Nanobody mutations at the surface of a peptidase M23 domain protein

Target, a Peptidase M23 domain-containing protein from uncultured Candidatus Thioglobus sp. (possibly one domain of it): MSGKIVKNFSKNHLGLTFKTQSGQSVRAIRDGKVVYSGDKMKSHGKMIIIKHPLGFYSSYTQNQILKVTDGDEVSKGQIIAVTGKTPFYFEMKKFSSPINPLKYLK
Starting nanobody (VHH), the first parent sequence: QVQLQESGGGLVQAGGSLRLSCAASGTTSGILSVGWYRQAPGKERELVAGISIEGTTSYADSVKSRFTISRDNAKNTVYLQMNSLKPEDTAVYYCAAMSIDRLPGDYWGQGTQVTVSS

This is the structural model for those sequences.
Amino acid sequence: MSGKIVKNFSKNHLGLTFKTQSGQSVRAIRDGKVVYSGDKMKSHGKMIIIKHPLGFYSSYTQNQILKVTDGDEVSKGQIIAVTGKTPFYFEMKKFSSPINPLKYLK
Amino acid sequence: QVQLQESGGGLVQAGGSLRLSCAASGTTSGILSVGWYRQAPGKERELVAGISIEGTTSYADSVKSRFTISRDNAKNTVYLQMNSLKPEDTAVYYCAAMSIDRLPGDYWGQGTQVTVSS
Repeated sequence: MSGKIVKNFSKNHLGLTFKTQSGQSVRAIRDGKVVYSGDKMKSHGKMIIIKHPLGFYSSYTQNQILKVTDGDEVSKGQIIAVTGKTPFYFEMKKFSSPINPLKYLK
Repeated sequence: QVQLQESGGGLVQAGGSLRLSCAASGTTSGILSVGWYRQAPGKERELVAGISIEGTTSYADSVKSRFTISRDNAKNTVYLQMNSLKPEDTAVYYCAAMSIDRLPGDYWGQGTQVTVSS
């Protein structure tokens, strides 16, 4: 059920919310380096943040299982997490500017 | 707990220069990147220049070759050197930092006014 978006990027929703079932694979959208893998922010659940070239970052939140750790290099399409009961939430930023992820999910 | 303080703004004649400073204090070891942003009245805020912890830089096309972003890690300060200033550079300039301890959010300064007179 990956890829079915139930809430789009907007001024009041700075990412994408997906309709997901528990146990679905979460994959890196591009090559990058993991700069955060953890659960410090309870509201975001288990979260991964990946740094990409040119100041881009991707955030993968509300996961059940994290399969990567800080400092790991990842490839586009690599499984990095597994979804849980909470709908998967995905963000992208260029530096501190939120951006619409749809342009980058192809 | 990062605090960002901008300084160096002011009034300058077209063709002049200013250097903005963004001093970071608090738990600065987790900062991943710092960017300078500007917002003129009635316009959307835009990224002017950014620098990552690894030294990667990015510039808006409108300021390329005129502005230079740099970082002094010992002082936890990021600079924006603004040369050949034009009236259209008039704006409030903000710095923002992406830091591990705030993710997915960011820290923002309060802004500093830059006014370029013709």

Structures and binding outcomes here are all computed from predicted interfaces; none has been measured. Numbering runs sequentially along each chain, not by an antibody scheme.

The site on the target is a strand surface bordered by loops. It offers nonpolar and aromatic side chains (V35, Y36, I49, Y57, F95), positive charges (K51, K93) and exposed backbone around S96. In the starting model, CDR1 of the binder places L32 on V35 and S33 on F95. In CDR2, E54 forms a salt bridge with K51, and S58 packs on F95. CDR3 supplies M98 against Y57 and K93, I100 against Y36, L103 against I49, P104 against H44, and D106, which pairs with K93 and hydrogen-bonds to S96. Framework residues Y37 and L47 rest on S96 and F95. Each mutant below is compared with the parent sequence of that moment.

1. The first mutant is L32F/M98H. In the parent sequence, L32 (CDR1) packs on V35, and M98 (CDR3) packs on Y57 and K93. The double mutation is predicted to destabilize the complex strongly, and the parent sequence stands. No reliable placement emerges for either new side chain. Histidine is more polar than methionine, which may suit this largely nonpolar contact poorly, but the two mutations cannot be separated.

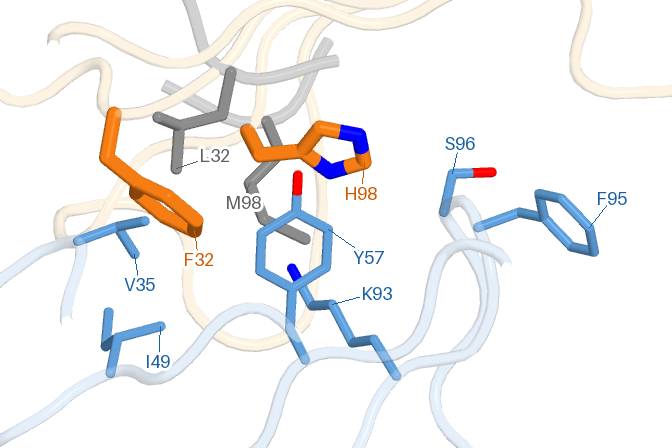
Close-up of M98H and L32F, with the old side chains gray, the new ones orange and target residues V35, I49, Y57, K93, F95 and S96 blue. Only one of the repeated predictions is pictured each time, with dashes for its possible hydrogen bonds; the text goes by what most predictions agree on, which may be fewer bonds.

2. Next comes T56G/L103R/D106R. T56 (CDR2) only grazes F95, L103 (CDR3) packs on I49, and D106 (CDR3) holds the salt bridge with K93 and contacts S96. Affinity is expected to fall sharply, so the parent sequence is kept. The model gives no dependable pose. Arginine at 106 would put a positive charge where D106 met the positive K93, so repulsion is a likely contributor.

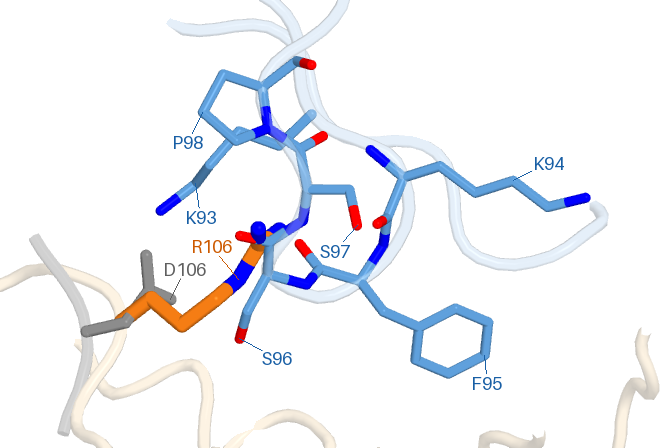
Close-up of D106R, laid onto the earlier design's pose, with target residues K93, K94, F95, S96, S97 and P98.

3. L103I/D106N revisits two of those CDR3 positions, where L103 covers I49 and D106 bonds to K93 and S96. This mutant, too, is predicted to destabilize the complex by a large margin and is not carried forward. Its interface cannot be placed with confidence. Asparagine is uncharged and cannot keep the salt bridge, which may contribute; the share due to isoleucine is unknown.

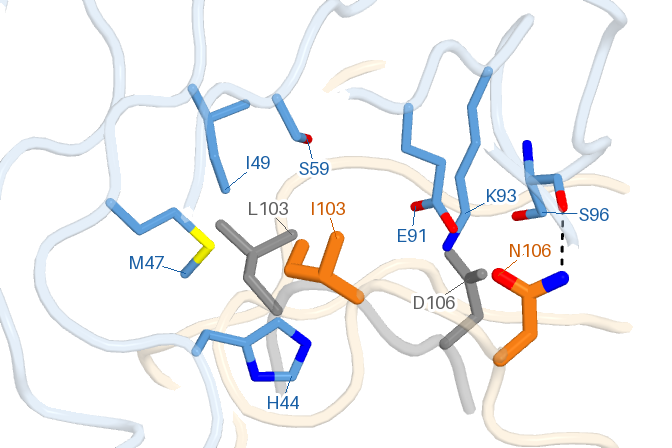
Close-up of L103I and D106N, with target residues H44, M47, I49, S59, E91, K93 and S96.

4. E54D/L103V shortens two side chains. E54 (CDR2) packs on K51 and forms a salt bridge with it; L103 packs on I49. The mutant is predicted to stabilize the complex and becomes the parent sequence. D54 retains the salt bridge, as its negative charge allows, while V103 now packs on M41. P104 gains packing on Y36 but loses its backbone hydrogen bond to K93. These contacts do not clearly explain the gain.

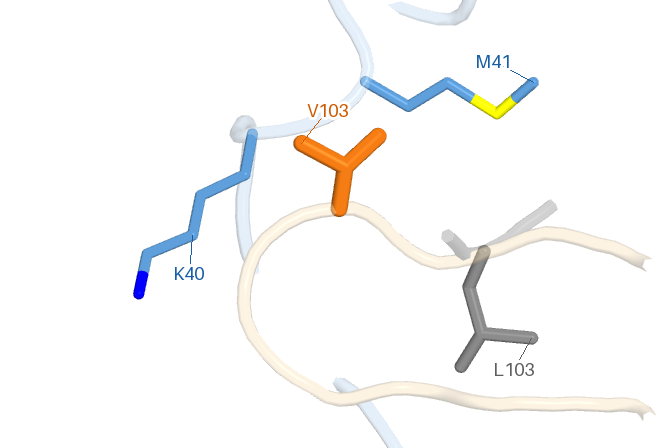
Close-up of L103V, with the old binder laid onto the new pose and target residues K40 and M41.

5. In G50Y/S52R/A97D, two mutations fall in CDR2 and one in CDR3. G50 lies at the edge of F95, S52 brushes K51, G55, Y57 and F95, and A97 lightly touches S96. The triple mutation is expected to reduce affinity severely, leaving the parent sequence in place. No trustworthy pose is found. All three new side chains are larger than the old ones, so crowding is a reasonable inference.

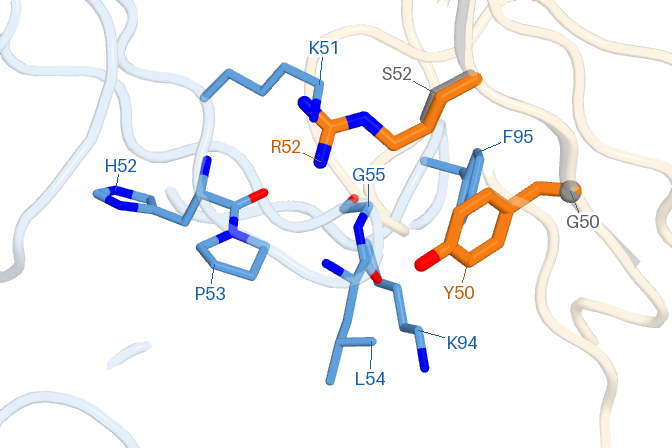
Close-up of S52R and G50Y, laid onto the earlier design's pose, with target residues K51, H52, P53, L54, G55, K94 and F95.

6. S33N/M98F joins a CDR1 mutation to a CDR3 one. S33 packs on F95; M98, in the current parent sequence, packs on I49 and Y57. A strongly destabilized complex is predicted, and neither mutation is retained. The model does not settle on an interface. Asparagine is bulkier than serine and may crowd F95, though the pair leaves the effect of F98 unresolved.

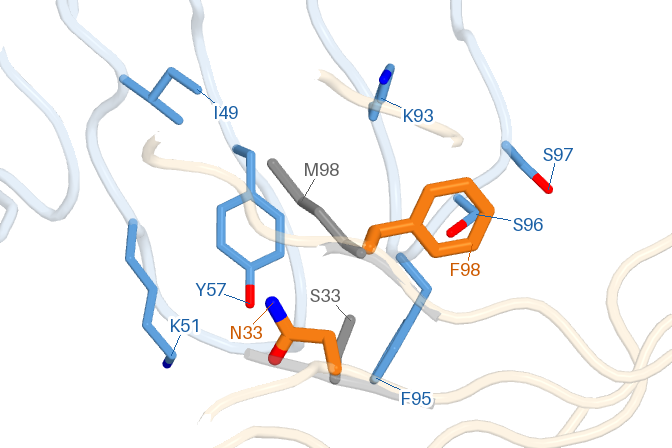
Close-up of M98F and S33N, laid onto the earlier design's pose, with target residues I49, K51, Y57, K93, F95, S96 and S97.

7. L32E/I51M/D106S changes all three loop regions. L32 packs on V35 and Y57, I51 (CDR2) skims F95, and D106 carries the salt bridge with K93 plus contacts to S96. Affinity is expected to stay essentially unchanged, and the parent sequence is retained. E32 keeps both packing contacts and adds a hydrogen bond to Y57; M51 still only skims F95. The S106 side chain bonds to the backbone of S96, but without a charge it cannot preserve the salt bridge. S33 gains contacts with Y57, F95 and S96, while Y37 and S58 lose some, so gains and losses may offset.

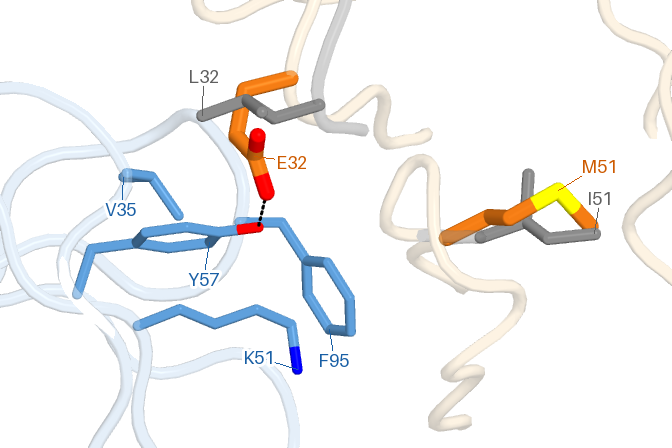
Close-up of L32E and I51M, with target residues V35, K51, Y57 and F95.

8. D54R/T56D/A96L alters CDR2 twice and CDR3 once. D54 forms the salt bridge with K51, T56 lies lightly against L54 and F95, and A96 just reaches S96. The mutant is predicted to destabilize the complex strongly; the parent sequence remains. No pose can be trusted. Arginine at 54 would set positive charge against K51, a probable source of repulsion, although the other two mutations may also contribute.

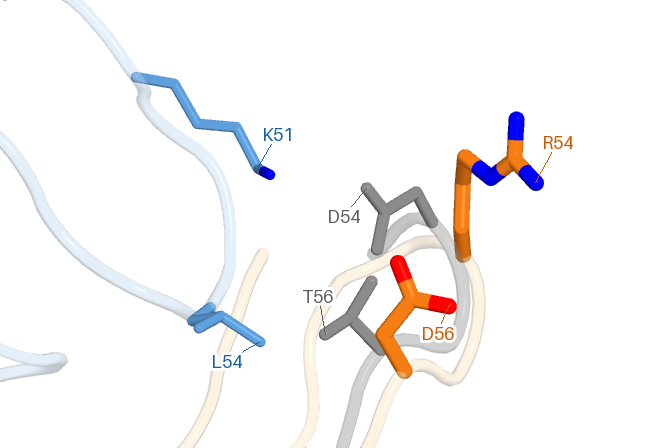
Close-up of D54R and T56D, laid onto the earlier design's pose, with target residues K51 and L54.

9. I51T/T56I/P104Y follows. I51 and T56 make only marginal contacts, the first with F95 and the second with L54 and F95, whereas P104 (CDR3) packs on Y36, M41, M47 and I49. Computed affinity drops heavily, and the mutations are set aside. The interface is left unresolved. Tyrosine is much larger than proline and may not fit among those four residues, but the CDR2 mutations cannot be excluded as causes.

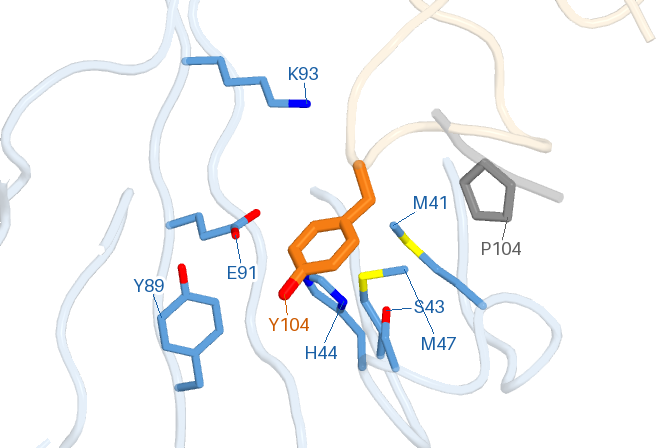
Close-up of P104Y, laid onto the earlier design's pose, with target residues M41, S43, H44, M47, Y89, E91 and K93.

10. M98F/P104G/D106N lies wholly within CDR3. M98 packs on I49 and Y57, P104 on Y36, M41, M47 and I49, and D106 is tied to K93 and S96. This mutant is expected to enhance affinity greatly and becomes the parent sequence. The pose shifts. F98 packs on I49, Y57, K93 and S96, with a backbone hydrogen bond to S96; G104 makes a backbone hydrogen bond to E91; the N106 side chain bonds to the backbone of S96. L47 and S58 lose contacts with F95 or K94. The broad, nonpolar ring of phenylalanine plausibly helps, but the credit belongs to the set.

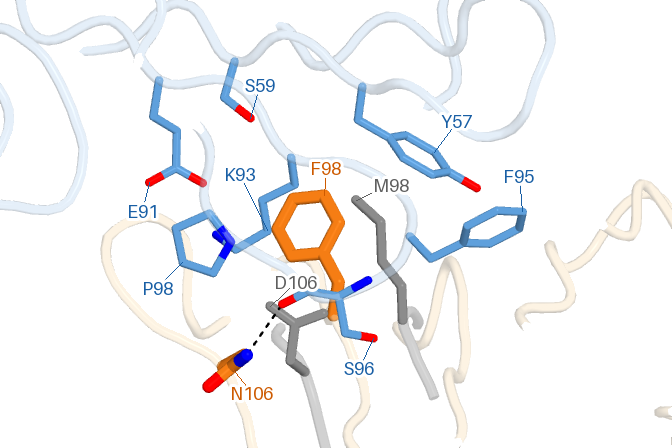
Close-up of M98F and D106N, with target residues Y57, S59, E91, K93, F95, S96 and P98.

11. S33L/G50A/S52Y tests CDR1 and CDR2. S33 packs on Y57 and F95 and hydrogen-bonds to the backbone of F95 and to S96; G50 touches F95 faintly; S52 hydrogen-bonds to Y57. A large loss of stability is predicted, and the parent sequence holds. No convincing pose is returned. Every replacement is larger, so crowding near Y57 and F95 is again a fair inference.

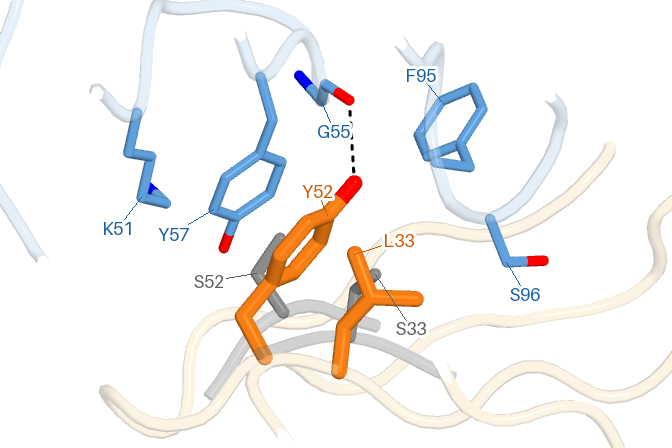
Close-up of S52Y and S33L, with target residues K51, G55, Y57, F95 and S96.

12. In G30L/S33A/N106Q, G30 (CDR1) has no steady contact with the target, S33 packs on Y57 and F95 and bonds to F95 and S96, and the N106 side chain bonds to the backbone of S96. The triple mutation is predicted to stabilize the complex and is carried forward as the parent sequence. L30 packs on M41, a nonpolar pairing that may help. A33 keeps only its packing on F95, Q106 preserves the bond to the S96 backbone, and G35 adds a backbone hydrogen bond to S96. The individual contributions remain unknown.

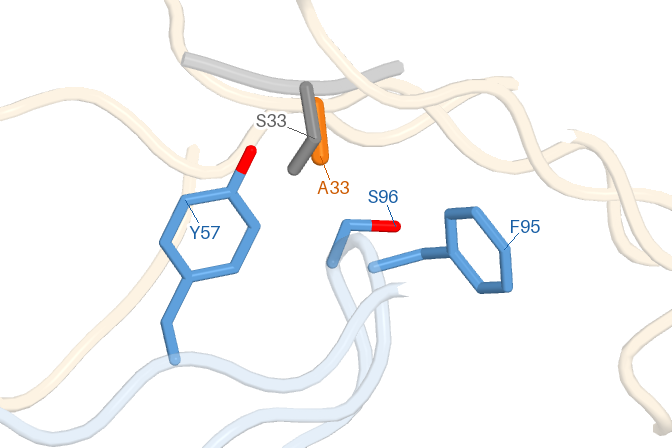
Close-up of S33A, with target residues Y57, F95 and S96.

13. A33M/S52Y enlarges two positions that face F95. A33 packs on it; S52 does the same and also hydrogen-bonds to Y57. The mutant is expected to reduce affinity drastically, and the parent sequence is unchanged. Neither new side chain is placed reliably. Both are far bulkier than their predecessors, which points to crowding, without showing which matters more.

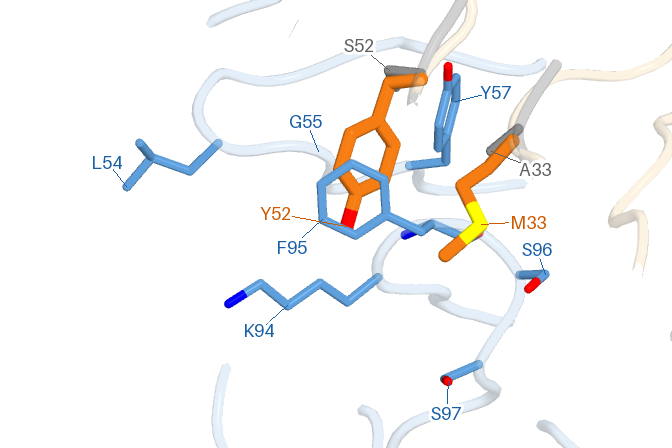
Close-up of S52Y and A33M, laid onto the earlier design's pose, with target residues L54, G55, Y57, K94, F95, S96 and S97.

14. I51M/R102G/G104T mixes CDR2 and CDR3. I51 skims F95, R102 lies loosely near H44 and K93, and G104 makes a backbone hydrogen bond to E91. The complex is predicted to be strongly destabilized, so the mutations are dropped. Here the interface is modelled: M51 and G102 keep light contacts, while T104 loses the bond to E91 and only grazes L14, E91 and K93. L30 leaves M41, and G35 loses its bond to S96. These losses agree with the outcome, despite new packing on Y57 by A33 and S52.

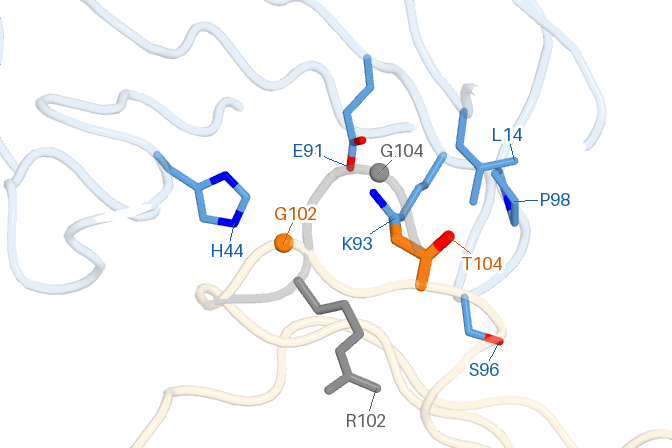
Close-up of G104T and R102G, with the old binder laid onto the new pose and target residues L14, H44, E91, K93, S96 and P98.

15. A33I/G105E pairs CDR1 with CDR3. A33 packs on F95, and G105 makes a backbone hydrogen bond to K93. Affinity is expected to fall by a wide margin; the parent sequence stays. The model offers no dependable interface. Glutamate's charge is opposite to that of K93, so charge does not account for the result; the added bulk at both positions may.

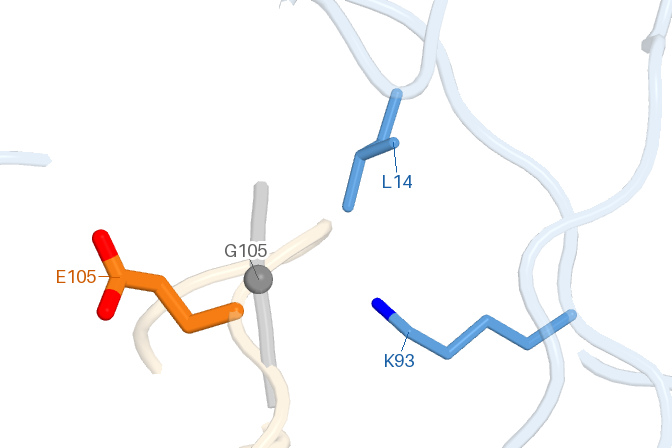
Close-up of G105E, laid onto the earlier design's pose, with target residues L14 and K93.

16. L30I/A96L comes next. L30 packs on M41, and A96 (CDR3) makes a backbone hydrogen bond to S96. The mutant is predicted to destabilize the complex, though less drastically than many others, and is not adopted. I30 has no steady target contact. L96 keeps the backbone bond and packs on S96, but G105 loses its bond to K93 and Q106 its bond to the S96 backbone. Those losses are consistent with the decline.

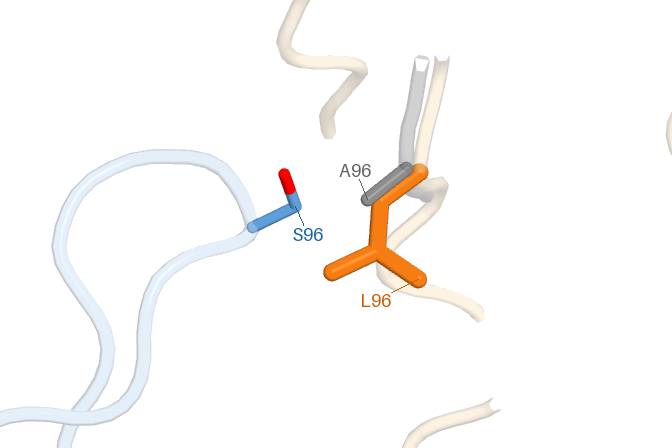
Close-up of A96L, with target residue S96.

17. S52T/F98L makes two modest substitutions. S52 hydrogen-bonds to Y57 and packs on F95; F98 packs on I49, Y57, K93 and S96. The pair is expected to reduce affinity, plainly but not severely, and the parent sequence is kept. T52 packs on K51, Y57 and F95 without the hydrogen bond, and L98 no longer reaches I49. Leucine lacks the aromatic ring, which may account for part of the loss.

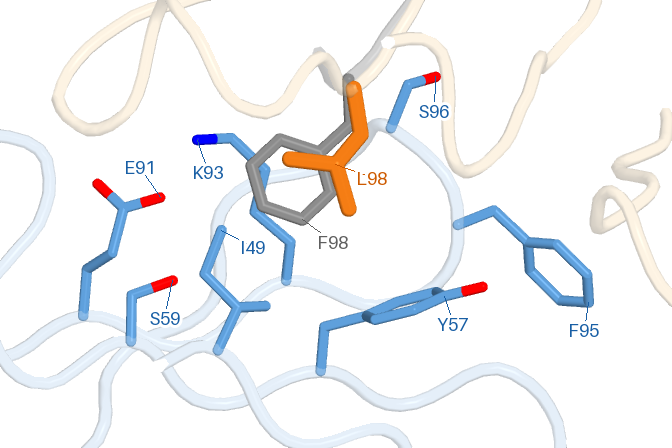
Close-up of F98L, with target residues I49, Y57, S59, E91, K93, F95 and S96.

18. V34I/D101Q/V103G is the last mutant. V34 (CDR1) lightly touches F95 and S96, D101 (CDR3) borders M41 and H44, and V103 packs on H44, M47, I49, S59, Y89 and E91, with a backbone hydrogen bond to H44. A strongly destabilized complex is predicted, and the parent sequence remains. I34 and Q101 keep slight contacts, but G103 merely grazes M41. Glycine has no side chain to fill that space, the likeliest reason, though not an isolated one.

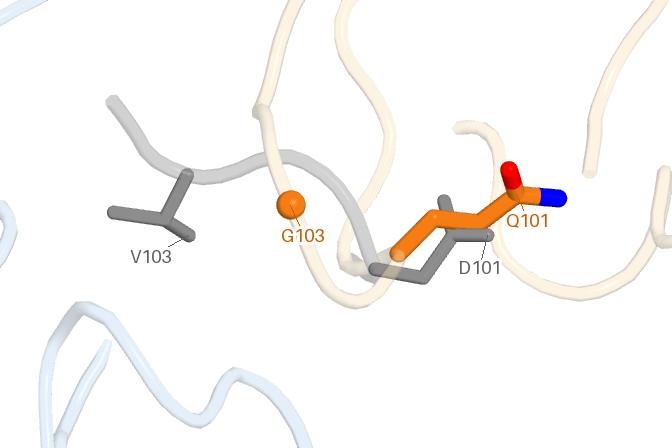
Close-up of V103G and D101Q, with the old binder laid onto the new pose and no target residue close enough to be drawn.

The best predicted design is therefore the mutant from paragraph 12. It differs from the starting nanobody by G30L, S33A, E54D, M98F, L103V, P104G and D106Q, and is expected to bind with far higher affinity.
Final design: QVQLQESGGGLVQAGGSLRLSCAASGTTSLILAVGWYRQAPGKERELVAGISIDGTTSYADSVKSRFTISRDNAKNTVYLQMNSLKPEDTAVYYCAAFSIDRVGGQYWGQGTQVTVSS

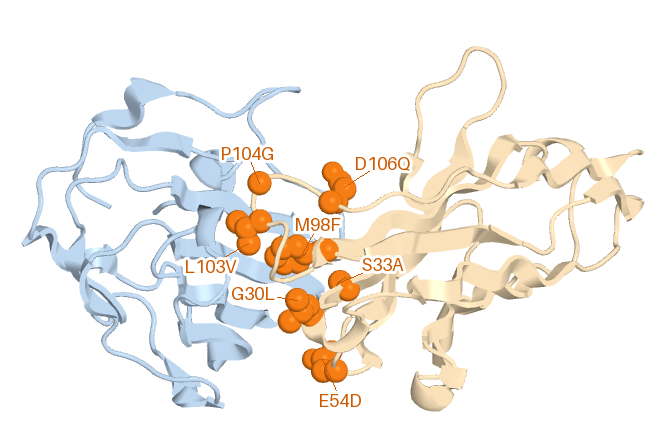
The whole final complex, with the target pale blue, the binder pale orange and the side chains that differ from the start shown as orange spheres.

What this target wants from a binder

The predictions favor a nonpolar CDR3 core. Position 98 does best with phenylalanine over I49, Y57, K93 and S96; histidine and leucine appear only in weaker mutants, and phenylalanine itself fails alongside S33N. Position 103 favors valine among H44, M47 and I49, whereas arginine, isoleucine and glycine all accompany large losses. Leucine at 30 adds packing on M41.

Small residues are favored where the binder runs close to the target. At 33, alanine is carried forward, while asparagine, leucine, methionine and isoleucine all occur in failed mutants. Serine at 52 outperforms arginine, tyrosine and threonine. Glycine at 104 and 105 permits backbone bonds to E91 and K93, and tyrosine or threonine at 104 and glutamate at 105 accompany large losses.

Polar contacts need matching. An acid at 54 suits K51, and arginine there is best avoided. At 106, a side chain that bonds to the S96 backbone is favored: glutamine serves in the final design, and the salt bridge to K93 proves dispensable once the pose shifts, but arginine is a poor prospect.

Most of these mutations were made together, so each preference is a computed tendency, not an isolated effect.